The target is a DUF4843 domain-containing protein from Butyricimonas, and the sequence used here may be just one domain of it. Its binding site combines helical surface with neighbouring loops and mixes hydrophobic side chains with acidic ones. The binder is a nanobody of 125 residues, numbered sequentially along the chain and not by an antibody scheme. All structures are predicted, and every effect on binding is computed from them, not measured.

Target sequence: MKCSIKQYAILLIIICMGLYSCSKSDIMYYEGGNALHFMKLRQGLSFMTNMEAEKDTMQIKVLLVGNPVDRDREFAVEVVSDSITTATSDQYRVIKAVVPANDTIGTLVLEVCNPKFLGINESTLVLKLAVKDNENFKVGGWLNYSAIILTWTTDLVQPETWRAMRFFFTSKYSSNVYRAIIASTGLTEFWYYDPDPETGYRLDQYEGWVYGKMFGDWIREYNKTHDDVYRHDDGAYKGEEIVPIY

Starting nanobody: QVQLVETGGGLVQAGGSLRLSCAASGRISDIMVLAWFRQAPGTEREFVALIPSGGGAFYADSVKGRFVISRDNDKNMAYLQMNSLKSEDTAIYYCGALFGIKGFRRVKSSSVNYWGQGTQVTVSS

In silico complex, binder last:
Amino acid sequence: MKCSIKQYAILLIIICMGLYSCSKSDIMYYEGGNALHFMKLRQGLSFMTNMEAEKDTMQIKVLLVGNPVDRDREFAVEVVSDSITTATSDQYRVIKAVVPANDTIGTLVLEVCNPKFLGINESTLVLKLAVKDNENFKVGGWLNYSAIILTWTTDLVQPETWRAMRFFFTSKYSSNVYRAIIASTGLTEFWYYDPDPETGYRLDQYEGWVYGKMFGDWIREYNKTHDDVYRHDDGAYKGEEIVPIY
Amino acid sequence: QVQLVETGGGLVQAGGSLRLSCAASGRISDIMVLAWFRQAPGTEREFVALIPSGGGAFYADSVKGRFVISRDNDKNMAYLQMNSLKSEDTAIYYCGALFGIKGFRRVKSSSVNYWGQGTQVTVSS
């Protein structure tokens, strides 16, 4: 029966430690900022469909690990000047880097220069950015997501609706595949799984087959009229023959 | 930079035919789609027909079965054969170049990257 006072003291210590952890976490979130990390490891932009624009902007999302506050807070990024970064400081500009009030998602707005207008041989520029400590936030959370590799290019970029295209055209992606899809069908998007967000129209399976056959006929005509077959020009399958489904 | 020049416009009787030509020059690519639009007085510029380099044409409902778009990639030419012409076909016809269309039936004048100067077509009754 003399152990009950010691049990209450141990319980009070455990409660105090629990409260200290909560207070410490709240203090860091409110006063010392919270951890930020990127939501992707890589992000790209293509000028191919906007080739005459001298500049464009990228919207790069960050996630707050911690509690939001009732004000906008700026965050900081820095260039990782390793062998990956090929862009020079005159080829991009940070416009804005803000976590809005009452939100866990912040946005880095990066202005990038179209390689077409830079007098360079490269079609693609690469910039590796890392989250940097500032008065509001600290580097933290997932080590893999503390940096992002950004690319901007005059080459074609894989469309979001590729996950549908691969069912009707060919299973392996490359820029030449996308080039041939556009050349044969005129389409840059393929609203089969989801309806077109602007019109609400959704392709049916027969329409998908018709477009797939147009692509296949285009490939067969190319192979007939050229010294070599139509091949993947980039990506994991570079140099392999592009074989149409239909 | 792409330049487009339309020719072949003129005056024609209803029920007649006319062939428009569009000469493209500059940096032409395989992904470039050639298109015809038209604008009647007091209206917005409307889609008529398009043709990707592979030849799969697409038409506005109002001209389907009467108009035929074709393309000669070696000469960088597009053609619009207009048959069974009606008075409501009277318009300025514009050649346009674009990098494809985002979806089925979503062809807007705002999607066009390069325009020609236009050629007048007048259909008399």
């Amino acid at each position: 029966m003399k152990c009950s006072i010691k049990q209450y003291a141990i319980l009070l210590i455990i409660i105090c430690m629990g409260l200290y952890s909560c207070s410490k976490s709240d203090i860091m979130y409110y006063e010392g900022g919270n951890a930020l990390h990127f939501m992707k490891l890589r992000q790209g932009l293509s000028f191919m469909t906007n080739m005459e624009a001298e500049k464009d902007t990228m919207q790069i999302k960050v996630l707050l690990v911690g509690n939001p506050v009732d004000r906008d807070r700026e965050f900081a990024v820095e260039v990782v000047s390793d062998s990956i970064t090929t862009a020079t400081s005159d080829q991009y500009r940070v416009i804005k880097a803000v976590v809005p009030a009452n939100d866990t998602i912040g946005t880095l707005v990066l202005e990038v220069c179209n390689p077409k207008f830079l007098g360079i041989n490269e079609s693609t520029l690469v910039l590796k950015l890392a989250v940097k400590d500032n008065e509001n936030f600290k580097v933290g959370g997932w080590l893999n997501y503390s940096a992002i590799i950004l690319t901007w290019t005059t080459d074609l970029v894989q469309p979001e609706t590729w996950r549908a295209m691969r069912f009707f055209f060919t299973s392996k992606y490359s820029s030449n595949v996308y080039r041939a899809i556009i050349a044969s069908t005129g389409l840059t998007e393929f609203w089969y799984y989801d309806p077109d967000p602007e019109t609400g129209y959704r392709l049916d399976q027969y329409e998908g087959w018709v477009y797939g056959k147009m692509f296949g006929d285009w490939i067969r005509e190319y192979n007939k009229t050229h010294d070599d077959v139509y091949r993947h020009d980039d990506g994991a399958y570079k140099g392999e023959e592009i074989v149409p489904i239909y | 930079q792409v330049q487009l020049v339309e020719t072949g416009g003129g005056l024609v009787q209803a029920g007649g035919s006319l062939r428009l030509s569009c000469a493209a020059s500059g940096r032409i690519s395989d992904i470039m789609v050639l298109a015809w639009f038209r604008q009647a007085p007091g209206t917005e510029r409307e889609f008529v027909a398009l043709i990707p380099s592979g030849g799969g044409a697409f038409y506005a409902d109002s001209v389907k079965g009467r108009f035929v778009i074709s393309r000669d990639n070696d000469k960088n030419m597009a053609y619009l054969q207009m048959n069974s012409l009606k008075s409501e076909d009277t318009a300025i016809y514009y050649c346009g170049a674009l990098f494809g269309i985002k979806g089925f039936r979503r062809v807007k004048s705002s999607s066009v990257n390069y325009w020609g100067q236009g050629t007048q077509v007048t259909v008399s009754s």

Each candidate makes a single substitution in the nanobody and is compared with the parent sequence, the best design up to that point.

The first candidate is M32K, in CDR1, where Met32 has no stable contact with the target. The substitution is predicted to be deleterious and is dropped. The model cannot place this binder with confidence, so no contacts explain the result. The methionine may support the loop in a way that a charged lysine cannot.

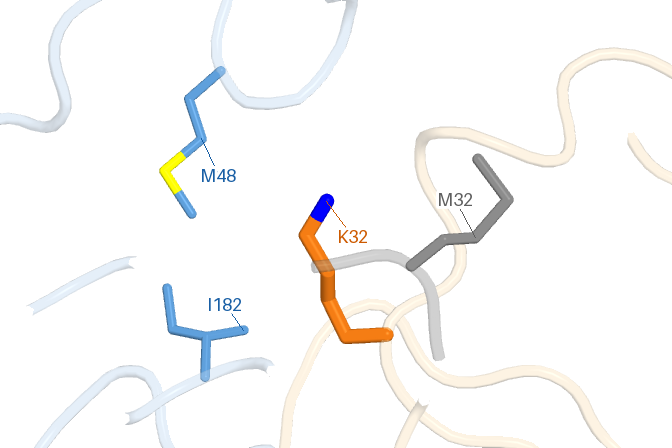
M32K is shown near target Met48 and Ile182, with the old side chain in gray, the new one in orange and target residues in blue. Throughout, dashed lines are the polar contacts of just the one model drawn; only those that persist from model to model count as bonds in the text.

P52V replaces a CDR2 proline that rests against target Thr185 and Gly186. Computed binding goes down sharply, and the proline stays. No reliable pose emerges. Valine branches close to the backbone and may be too wide for this spot.

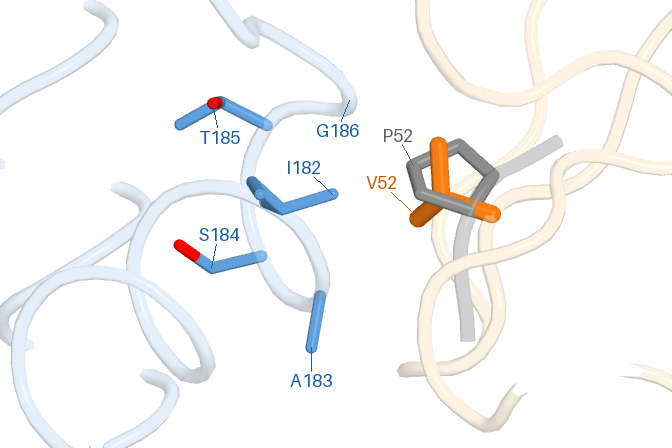
P52V is shown beside target residues Ile182 to Gly186.

P52A puts alanine in place of the same proline, against the same two target residues. The predicted effect is positive, and this candidate becomes the parent sequence. Ala52 keeps the contact with Thr185 while the pose shifts. Binder Lys102 gains salt bridges to target Asp196 and Glu198, and binder Ile101 now packs on Gly186, though its backbone loses a hydrogen bond to Thr188. Contacts from binder Ile31 to target Arg179 and binder Phe104 to target Tyr201 also go. Taken with the valine result, this suggests that a small side chain lets the nanobody settle more favorably.

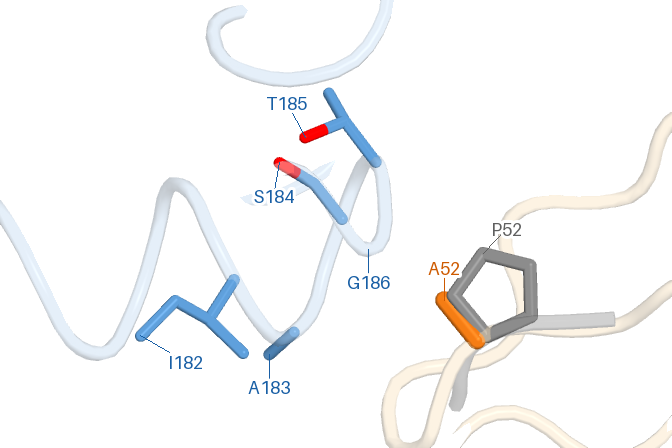
P52A is shown with the target stretch from Ile182 to Gly186.

I101R changes a CDR3 isoleucine that packs on target Gly186 and Leu187 and makes backbone-to-backbone hydrogen bonds with Gly186 and Thr188. It is expected to hurt considerably and is not kept. The arginine preserves those bonds and the Leu187 contact, and adds hydrogen bonds to target Tyr211 and the Thr185 backbone. It no longer packs on Gly186, however, and binder Arg106 leaves target Tyr201. The new bonds probably cannot repay the cost of putting a charge in a nonpolar spot.

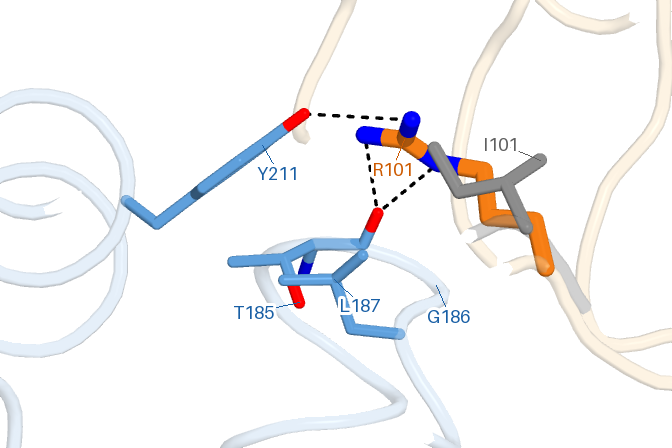
I101R is shown among target Thr185, Gly186, Leu187 and Tyr211.

In F99Y, a hydroxyl is added to a CDR3 phenylalanine lying on target Thr49 and Glu52. The change is predicted to be neutral, so the parent sequence stands. Tyrosine keeps Thr49 and trades Glu52 for Asn50, which suggests that either ring suits this fairly polar loop.

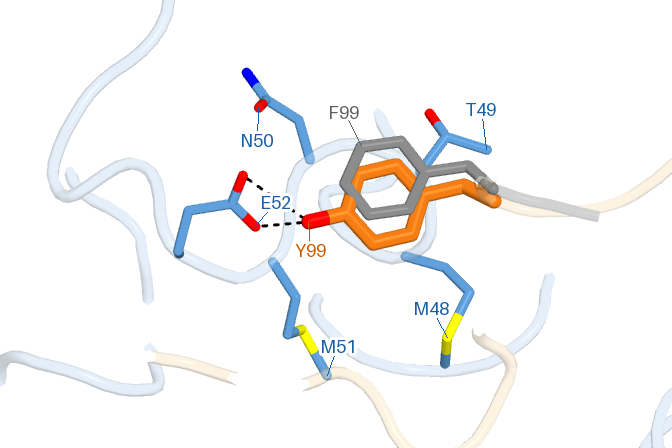
F99Y is shown against target residues Met48 to Glu52.

I101S returns to the isoleucine packed on target Gly186 and Leu187. By the model, this candidate is far less likely to bind, and it is set aside. Serine retains the backbone pairing and adds a hydrogen bond to the Gly186 backbone, but the packing disappears. New contacts from binder Arg106 to target Thr199 and binder Tyr114 to target Glu52 do not compensate. Since both a long and a short polar residue fare badly, the position appears to need a hydrophobic side chain.

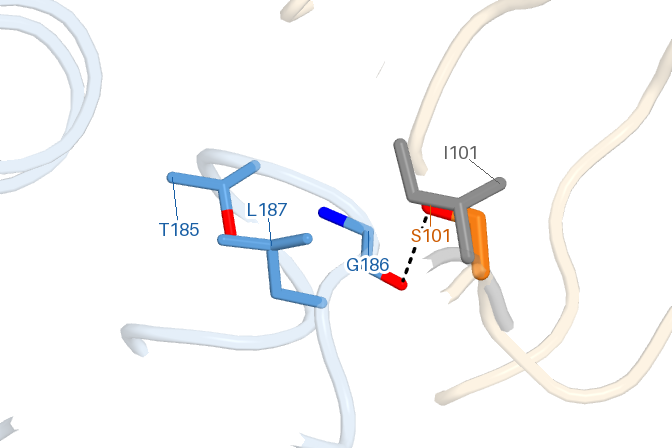
I101S is shown next to target Thr185, Gly186 and Leu187.

S53T enlarges a CDR2 serine that only grazes target Ile182 and Ala183. Computed binding is essentially unchanged, and serine is retained. Threonine touches the same pair just as lightly, so there seems to be room for a methyl group. A salt bridge from binder Arg105 to target Glu207 is lost without evident net cost.

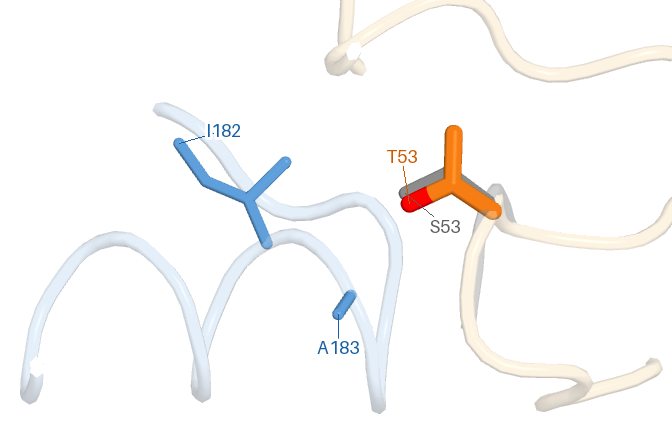
S53T is shown near target Ile182 and Ala183.

R106S shortens a CDR3 arginine that packs on target Tyr201 in the parent sequence. It is predicted to be beneficial and is carried forward alongside P52A. Serine still packs on Tyr201, so the contacts do not explain the gain. The arginine formed salt bridges with target Asp196 and Glu198 in the starting design but no longer does in the shifted pose, and a long, flexible, unpaired side chain may be a burden.

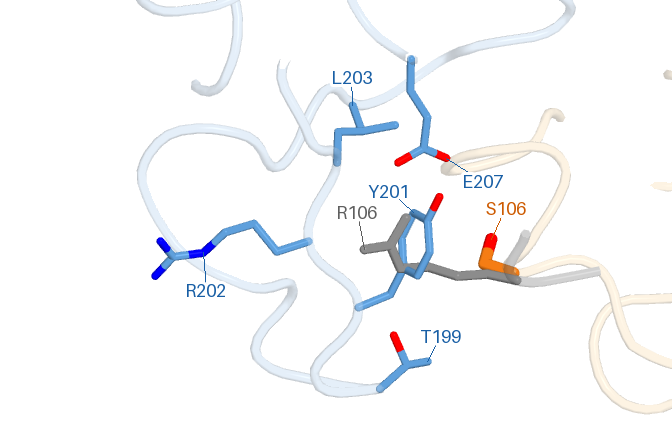
R106S is shown with target Thr199, Tyr201, Arg202, Leu203 and Glu207.

K102G removes the CDR3 lysine that lies along target Glu189 and Asp196 and forms salt bridges with Asp196 and Glu198. The predicted effect is negative, and the lysine remains. Glycine merely brushes target Leu187, Glu189, Trp191 and Leu203. Binder Phe104 also stops packing on target Tyr211, and binder Arg27 comes near the like-charged target Lys116. The likeliest cause is the loss of a positive partner for the acidic patch.

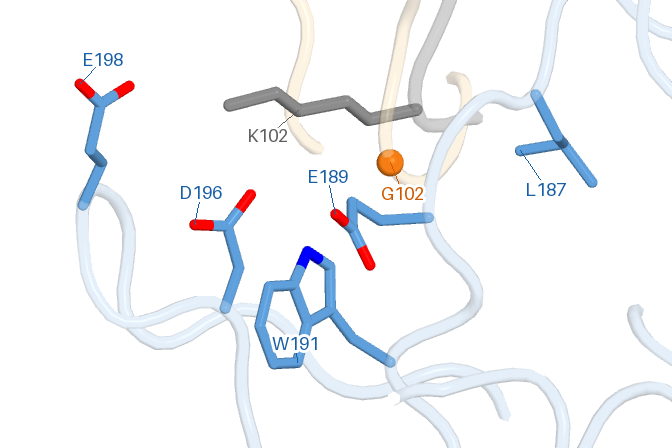
K102G is shown with target Leu187, Glu189, Trp191, Asp196 and Glu198.

G54V adds a side chain to a CDR2 glycine whose backbone hydrogen-bonds to that of target Ala183. Computed binding falls steeply, so the substitution is discarded. The bond survives, valine packs on target Trp218, and binder Gly56 gains a backbone bond to target Ser184. These additions do not account for the drop, but the turn may need a backbone shape that glycine adopts most easily.

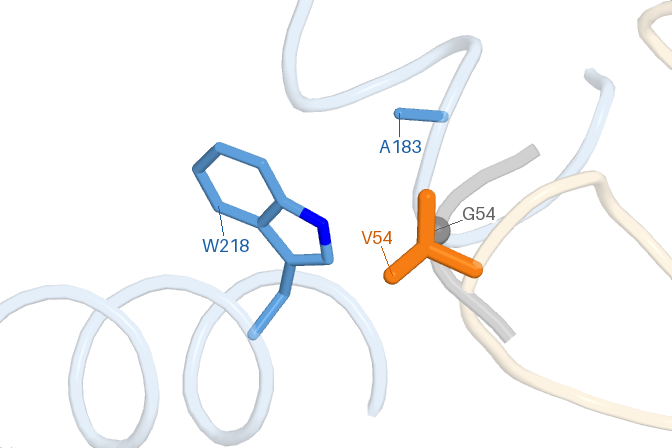
G54V is shown with target Ala183 and Trp218.

G56A alters another CDR2 glycine, which lightly touches target Ala183, Ser184 and Met214. This is expected to hurt, and the parent sequence is unchanged. Alanine skims only Ser184 and Met214. Elsewhere, binder Val2, Phe99 and Lys102 gain contacts with target Glu52, Asn50 and Glu189, respectively. The penalty may therefore come from the loop's shape, since the contacts offer little explanation.

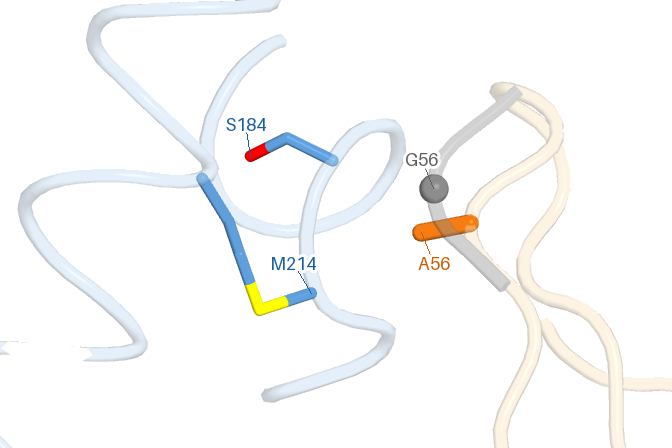
G56A is shown beside target Ser184 and Met214.

G103T changes a CDR3 glycine in slight contact with target Leu187, Tyr201, Leu203 and Tyr211. It is predicted to be strongly deleterious and goes no further. Threonine makes only glancing contact with Leu187, Asp196 and Thr199. Binder Ile101 loses its packing on target Gly186 and Leu187, and binder Ser106 comes off Tyr201. The branched side chain seems to unseat the loop on both sides.

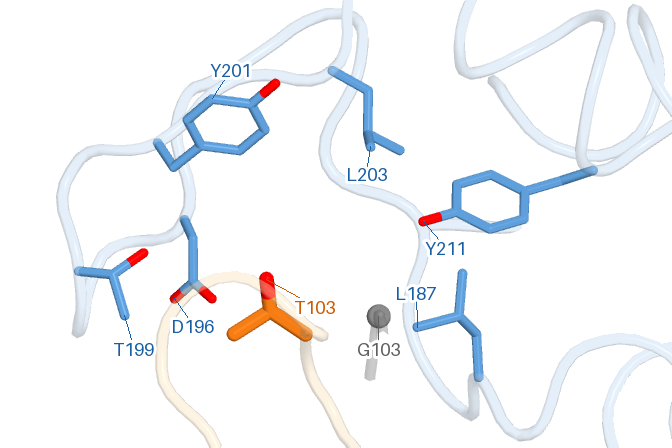
G103T is shown among target Leu187, Asp196, Thr199, Tyr201, Leu203 and Tyr211.

S53Y places an aromatic ring where the serine grazes target Ile182 and Ala183. The model finds this candidate less likely to bind, and it is not adopted. Tyrosine only brushes Ala183, and binder Val33 loses its packing on target Gly186. The position takes threonine but apparently has no pocket for a large ring.

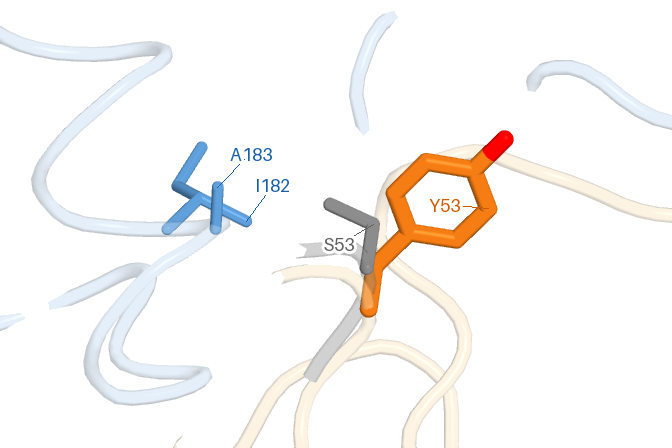
S53Y is shown near target Ile182 and Ala183.

S29G trims a CDR1 serine with no lasting target contact. The predicted effect is negligible, and the parent sequence stays. Glycine makes no steady contact either, consistent with a position outside the core of the interface. A further salt bridge, from binder Lys102 to target Glu189, brings no net gain.

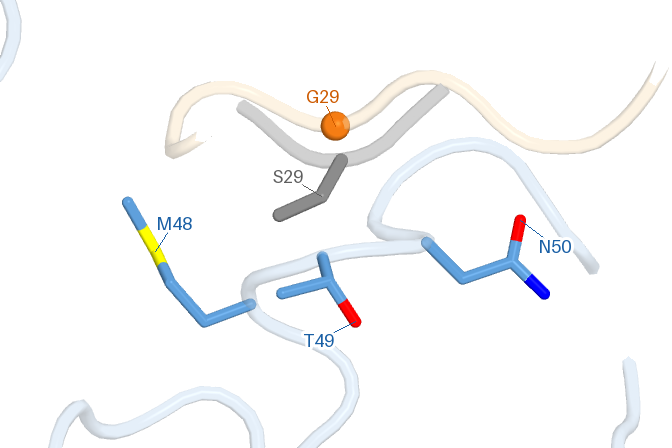
S29G is shown near target Met48, Thr49 and Asn50, with the old binder laid onto the new pose.

S29W swaps the same noncontacting serine for tryptophan. It is expected neither to help nor to hurt and is not carried forward. The ring reaches target Met51, but this contact is probably too peripheral to matter. Both extremes of size appear to be tolerated here.

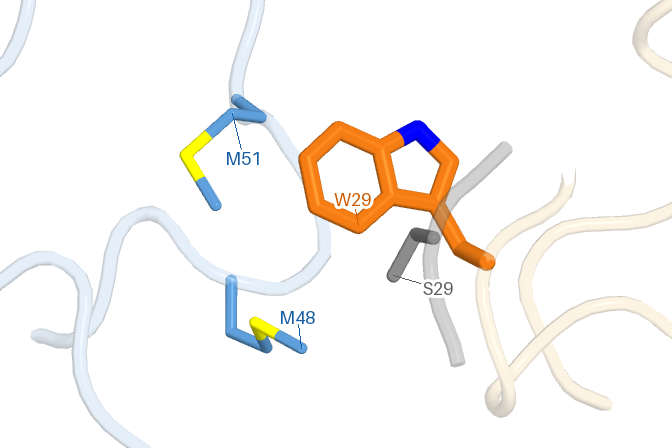
S29W is shown with target Met48 and Met51.

G54Y revisits the glycine that pairs with the backbone of target Ala183. Computed binding goes down, and glycine is kept. Tyrosine holds the hydrogen bond and packs on Ala183, while binder Val2, Phe99 and Phe104 gain contacts with target Glu52, Asn50 and Met214, respectively. The penalty is milder than for the smaller valine, which points to backbone preference more than simple crowding.

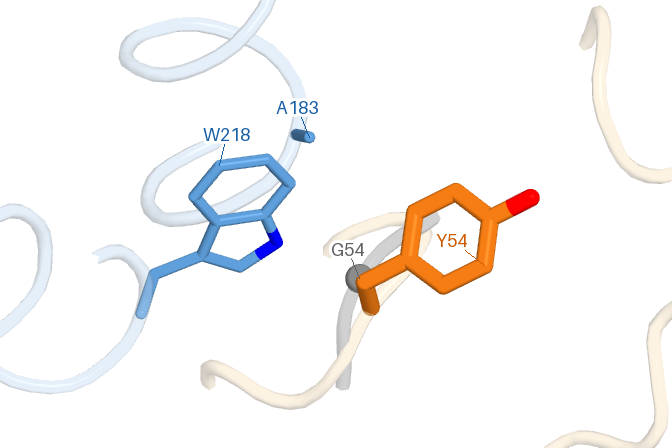
G54Y is shown with target Ala183 and Trp218.

The best design overall is P52A+R106S. It is predicted to bind far better than the starting nanobody, although the modelled interface is only moderately confident.

Final nanobody: QVQLVETGGGLVQAGGSLRLSCAASGRISDIMVLAWFRQAPGTEREFVALIASGGGAFYADSVKGRFVISRDNDKNMAYLQMNSLKSEDTAIYYCGALFGIKGFRSVKSSSVNYWGQGTQVTVSS

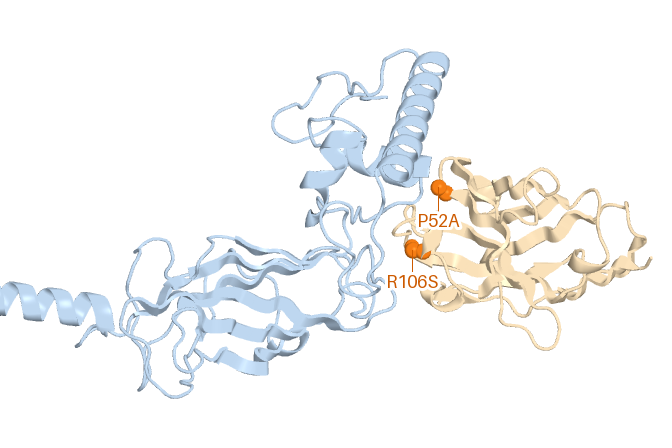
The whole final complex is shown with the target in pale blue, the binder in pale orange and the side chains changed by P52A+R106S as orange spheres.

The predictions favor a binder that fits closely along target residues Ala183 to Thr188. Binder Gly54 and Ile101 pair with the backbone there, with a hydrophobic side chain preferred at 101 and a small alanine at 52. Positive charge is favored where it has acidic partners: binder Lys102 meets target Asp196 and Glu198, and binder Arg105 meets Asp204 and Glu207. At 106, serine is enough to contact target Tyr201.

Nonpolar packing completes the modelled interface. Binder Phe99, for which tyrosine does about as well, lies on target Thr49, Met51 and Glu52. Binder Ile31 rests on target Met48 and Ile182, Val33 on Gly186, Phe58 on Tyr211 and Met214, and Phe104 on Glu207 and Tyr211, though those four binder positions are not varied here.

The predictions argue against replacing binder glycines 54, 56 and 103, and against lysine at 32, valine at 52, a large ring at 53, polar residues at 101 or loss of the lysine at 102. Extra contacts alone are a poor guide, as several candidates gain them while computed binding falls.